# Side-chain swaps in a minibinder against a secreted protein

The target is a secreted protein, or possibly one domain of it: MNSPTARALSCAFVLLSSYCISSSKARADDWGCQVLLCLSNPGGPMQFAECVPPVQRLWNELARGRPFPTCSGVGFQTSRPGYEPYSCETGYRLTARFGPQGQEAACVSATRQVVDSSQCTSGAGAGSGAARWVSGGGQHRCMAYVTAQPSARAQPHFVDVMIDGAGTQRVWF

The starting binder: DRRRRTIELSSELIALFLKLLTNPDAIEKFEELLDNPDFEKEFSTIQYIIMRRYLKKKKKKREK

All structures and outcomes here are model predictions, and none has been checked by experiment.

1. For the S11→L/R53→Y variant, the interface with the target is predicted to bind about as well as the start. In the binder's first helix, L11 rests on the target's F48, as the serine did. In its third helix, Y53 gives up the arginine's hydrogen bonds to the backbone of target V74 and D164, and lies against G73 and V74. The whole binder shifts too, so new packing may offset the lost bonds. The start remains the running best.

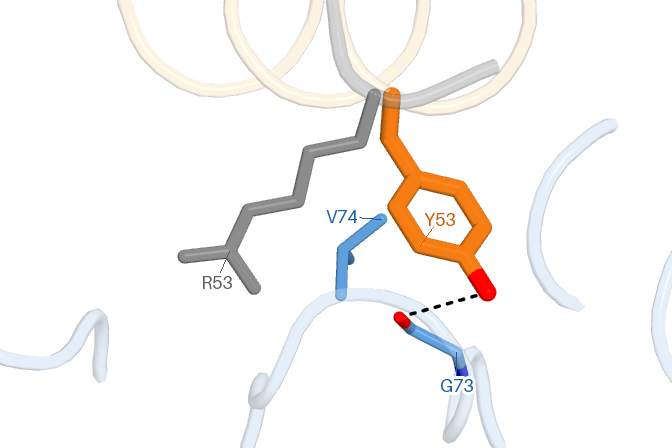
R53→Y near target G73 and V74, with the old binder laid onto the new pose, the old side chain gray, the new one orange and target residues blue. Here and below, any dashes link polar atoms that lie close in one sampled model; the discussion ignores those that don't recur across predictions.

2. With L21→Q in place, predicted binding to the target is far stronger than for the running best. The leucine, in the first helix, lay against the target's D30 and Q34, while the glutamine touches just D30. No added contact explains the gain, but an amide plausibly suits these polar neighbors better than a greasy side chain that shields them from water. This design becomes the running best.

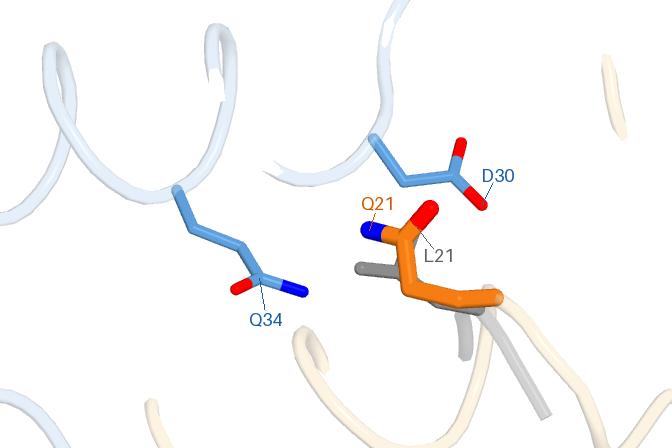
L21→Q beside target D30 and Q34.

3. Think of R53→E as a large downgrade to predicted binding. Glutamate still touches the target's V74, but it cannot donate the hydrogen bonds that arginine made to the backbone of V74 and D164. Tyrosine also lost those in design 1 without an overall penalty, so the likelier problem is a negative charge near backbone carbonyls and the acidic D164. R53 stays.

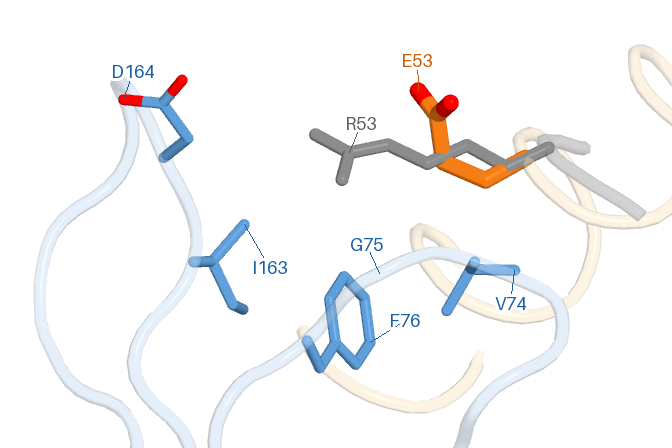
R53→E with target V74, G75, F76, I163 and D164.

4. With I7→F/L18→F, modelled binding comes out stronger than for the running best. Both swaps are in the first helix. F7 settles against the target's F48, which the isoleucine only grazed. F18 keeps the leucine's contacts with target Q34 and E50 and extends to C38 and P54, nonpolar surfaces that suit a broad ring. The binder's I50 also picks up target L37. This design alone cannot tell us which swap matters, and both go into the new running best.

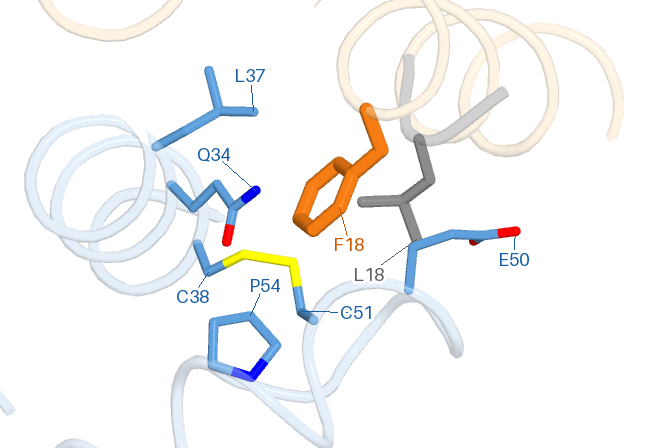
L18→F among target Q34, L37, C38, E50, C51 and P54.

5. There is reason to expect that Q21→K makes binding to the target neither stronger nor weaker. In the model of the running best, Q21 touches the target's D30 and Q34 and now hydrogen bonds to Q34. Lysine keeps only the D30 contact, with no salt bridge. That suggests being polar matters more here than making that particular hydrogen bond. Q21 is kept.

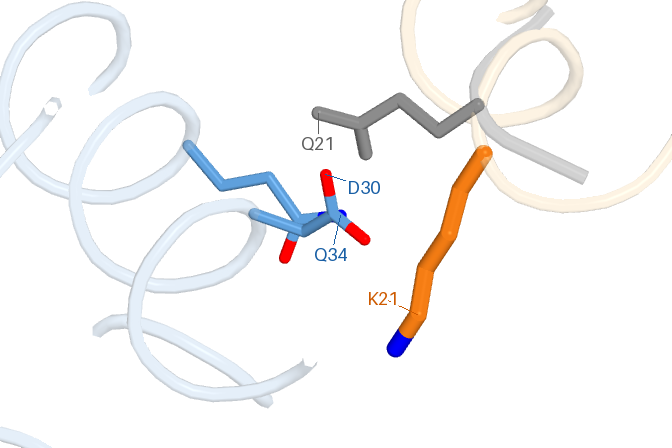
Q21→K next to target D30 and Q34.

6. Assuming the binder acquires F18→M/Q47→H, the complex with the target is predicted to be much less stable. Methionine lets go of the target's C38 and P54. In the third helix, the binder's Q47 hydrogen bonded to the backbone of target L37 and to N41; histidine keeps the L37 bond but merely touches N41. Either the reduced packing or the rigid ring's poorer fit could be responsible, and neither swap is kept.

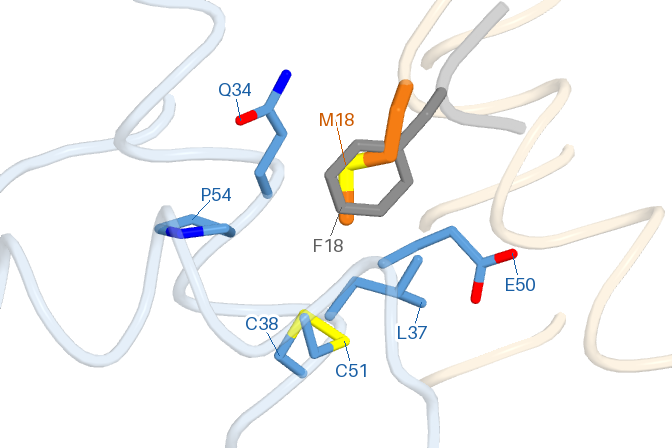
F18→M with target Q34, L37, C38, E50, C51 and P54.

7. For the F7→I variant, the interface is computed to bind about the same as the running best. Restoring isoleucine removes the contact with the target's F48 and leaves position 7 with no steady partner. The ring therefore looks dispensable, which points to L18→F as the main source of the gain in design 4. With no improvement on offer, F7 stays.

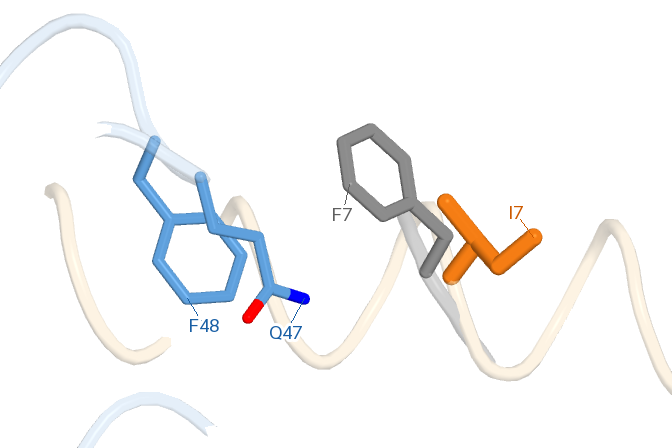
F7→I near the target's Q47 and F48.

8. With E42→F/T45→Q in place, binding is expected to be weaker than for the running best. E42, in a binder loop, only brushed the target's P42, and T45, in the third helix, only brushed Q169. Neither replacement finds a lasting contact. Elsewhere, the binder's I49 loses target F76 and R53 loses its bond to the D164 backbone, although K57 gains salt bridges to D29 and D30. The swaps may disturb how the third helix sits, and both are dropped.

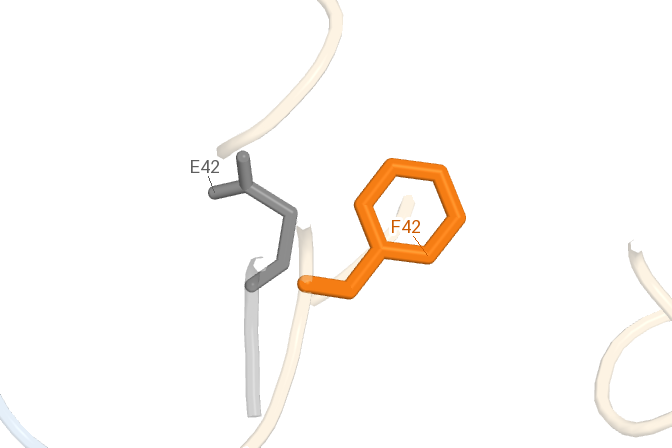
E42→F, with no target residue close enough to draw.

9. Think of A15→T/F18→W as a neutral edit for predicted binding. A15, in the first helix, rested on the target's E50, and threonine's hydroxyl now hydrogen bonds to it. Tryptophan keeps Q34, C38 and E50 and adds a bond to the E50 backbone, but loses P54. The site seems to have room for a larger ring, yet the new hydrogen bonds bring no net gain, perhaps because they replace bonds to water. The running best is unchanged.

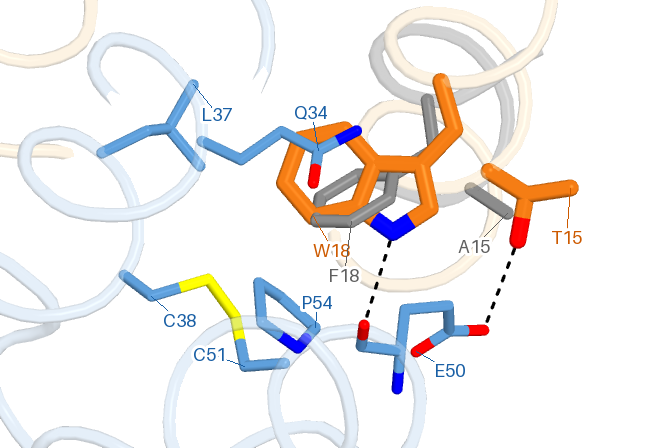
F18→W and A15→T with target Q34, L37, C38, E50, C51 and P54.

10. With A15→K, predicted binding comes out about equal to the running best. A positive charge beside the target's E50 looks attractive on paper, but the lysine simply leans on E50, as alanine did, without forming a salt bridge. A15 stays.

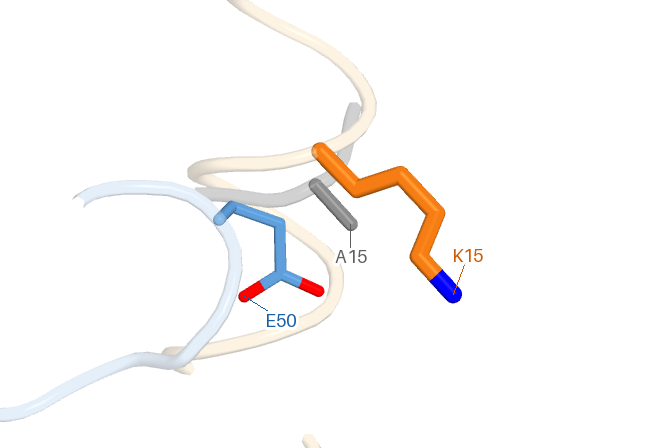
A15→K beside target E50.

11. There is reason to expect that Q21→L/I50→R makes binding far weaker. The model cannot place this binder with confidence, so there are no new contacts to read. Leucine at 21 undoes the gain of design 2. The binder's I50, in the third helix, sat against the target's L36, L37 and F76, a hydrophobic patch where a charged arginine would probably be costly to bury. Both swaps may hurt, and both are discarded.

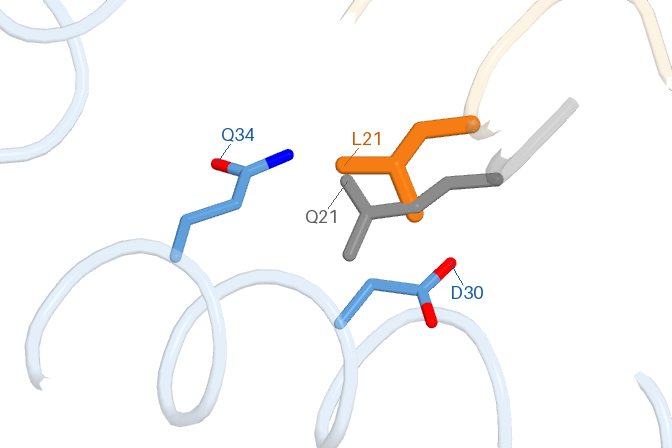
Q21→L near target D30 and Q34, with the variant laid onto the earlier design's pose.

12. Assuming the binder acquires S10→V/Q21→E, the modelled complex is about as stable as before. V10, in the first helix, touches the target's F48 just as serine did. E21 loses the hydrogen bond to Q34 and brings its charge close to the like-charged D30. Position 21 appears to tolerate even an acid, unless the valine or small adjustments elsewhere are compensating. Neither swap is carried forward.

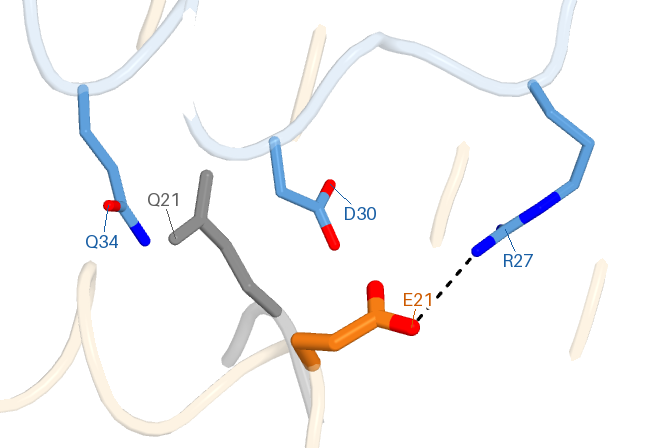
Q21→E with target R27, D30 and Q34.

13. For the Q21→M/S44→V variant, the interface is predicted to bind far worse. Methionine lies on the target's D30 and Q34 without a hydrogen bond, much as the original leucine did. In the loop, S44 skimmed target S40, while V44 presses on P42. The result fits the idea that greasy residues are unwelcome at 21, though the valine could share the blame. The running best stands.

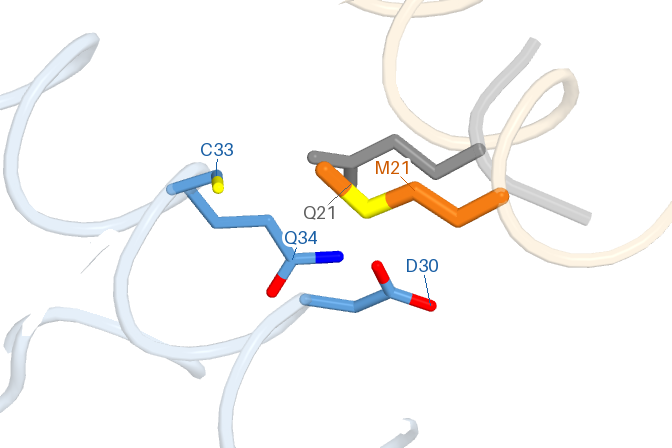
Q21→M with target D30, C33 and Q34.

14. With F7→I/Q47→R in place, computed binding is much weaker than for the running best. I7 again loses the target's F48, but that swap was neutral alone, so suspicion falls on position 47. Arginine spreads across target L37, S40, N41 and P42, yet makes none of the glutamine's hydrogen bonds to the L37 backbone and N41. This site seems to need an amide of the right length more than extra surface. The binder keeps F7 and Q47.

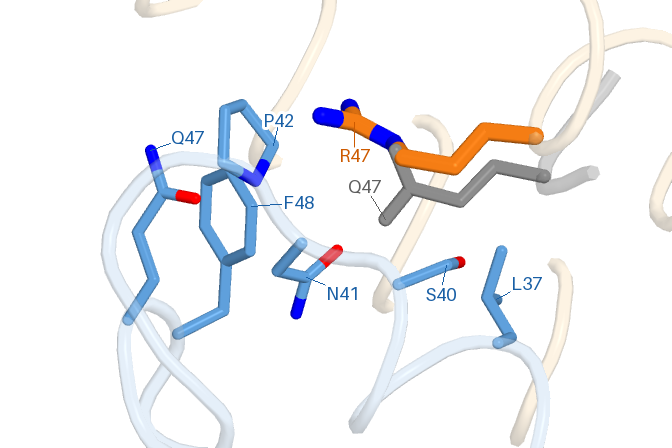
The binder's Q47→R among the target's L37, S40, N41, P42, Q47 and F48.

15. Think of S11→D as making little difference to predicted binding. Aspartate touches the target's F48 as serine did, while the binder's F7 slips off F48 and A15 off E50. Leucine was also accommodated in design 1, so position 11 appears undemanding. S11 stays.

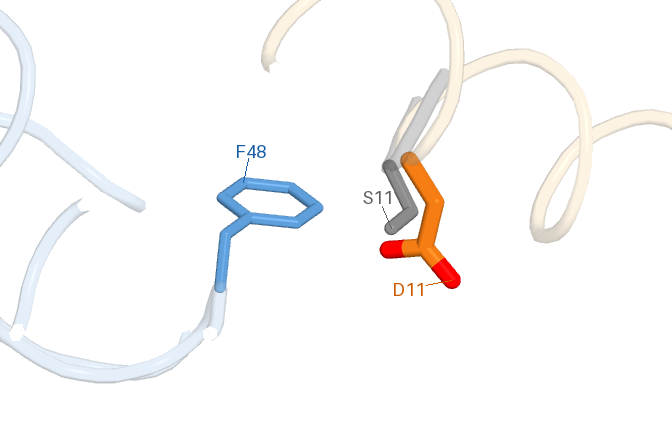
S11→D beside target F48.

16. With F7→Y, expected binding comes out level with the running best. Tyrosine keeps the ring against the target's F48, and its hydroxyl adds a hydrogen bond to the backbone of the target's Q47. Isoleucine, phenylalanine and tyrosine all fare alike here, suggesting that this end of the helix contributes little. F7 is kept.

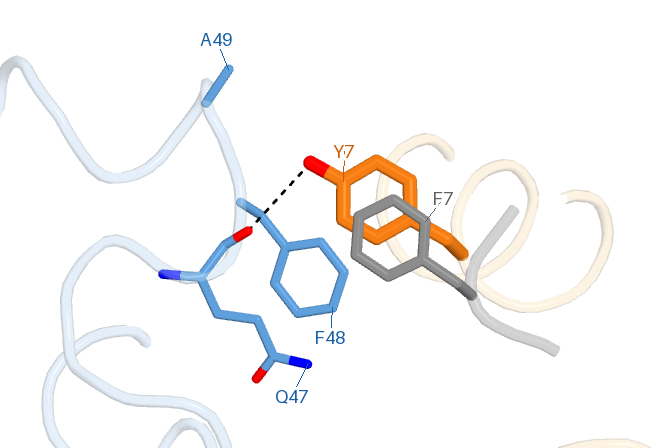
F7→Y with the target's Q47, F48 and A49.

17. There is reason to expect that Q21→R/F43→W makes binding weaker. Arginine touches the target's D30 but loses Q34, just as lysine did harmlessly. The binder's loop residue F43 rested against target F48, and the bulkier tryptophan makes no steady contact at all. That makes the loop swap a plausible culprit, though it is never tested alone. Both swaps are set aside.

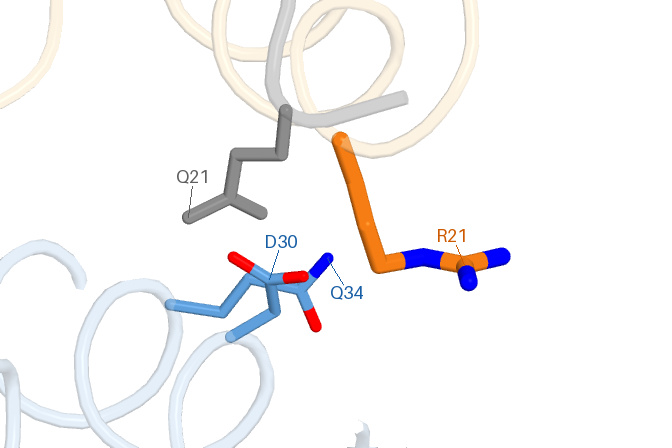
Q21→R near target D30 and Q34.

18. Assuming the binder acquires F18→M/K57→Q, the complex is predicted to be about as stable as before. M18 again gives up the target's C38 and P54. In the third helix, K57 only grazed target G73 and V74, whereas glutamine hydrogen bonds to the G73 backbone and rests on V74. Either methionine costs little or Q57 makes up for it, and the former would point to Q47→H as the main problem in design 6. The running best holds.

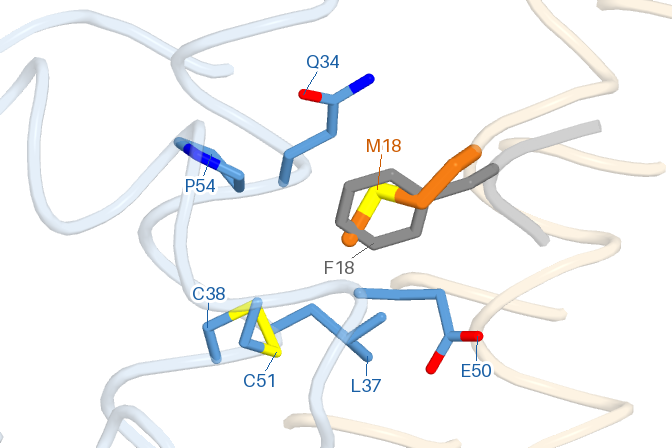
F18→M among target Q34, L37, C38, E50, C51 and P54.

The best design overall is design 4, which carries I7→F/L18→F/L21→Q and is predicted to bind far better than the start: DRRRRTFELSSELIALFFKLQTNPDAIEKFEELLDNPDFEKEFSTIQYIIMRRYLKKKKKKREK

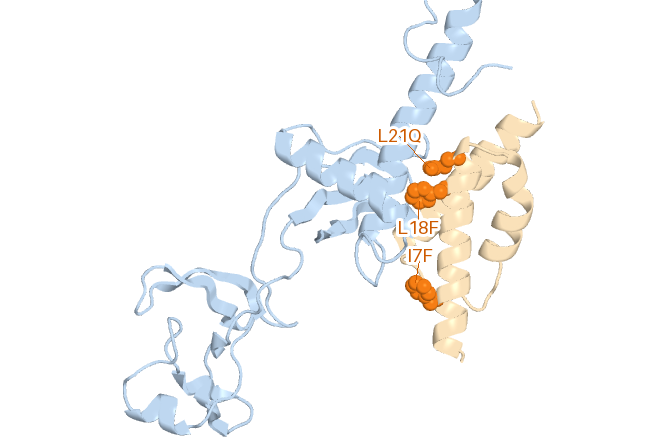
The final complex, with the target pale blue, the binder pale orange and side chains that differ from the start as orange spheres.

So what does this target want? In the binder's first helix, the predictions favor a polar residue at 21, facing the target's D30 and Q34. Glutamine gives the largest gain, lysine and glutamate appear comparable, and leucine and methionine look best avoided. At 18 they favor a large nonpolar side chain, with phenylalanine covering target Q34, C38, E50 and P54; tryptophan and methionine hold level when paired with other swaps. Positions 7, 10, 11 and 15 are forgiving, and extra hydrogen bonds there bring no predicted benefit.

In the third helix, the predictions favor glutamine at 47, bonded to the target's L37 backbone and N41, over histidine or arginine. They favor keeping arginine at 53 and, above all, keeping an acid away from that spot near target D164. The binder's I14, F17, I49, I50 and M51 form a hydrophobic face against target L36, L37, F48, F76 and I163. That face is probably best kept uncharged, although only I50 was varied, and never alone. Finally, every design that alters binder positions 42 to 45 is predicted to bind worse, so although each carries a second swap, the evidence favors leaving that stretch as it is.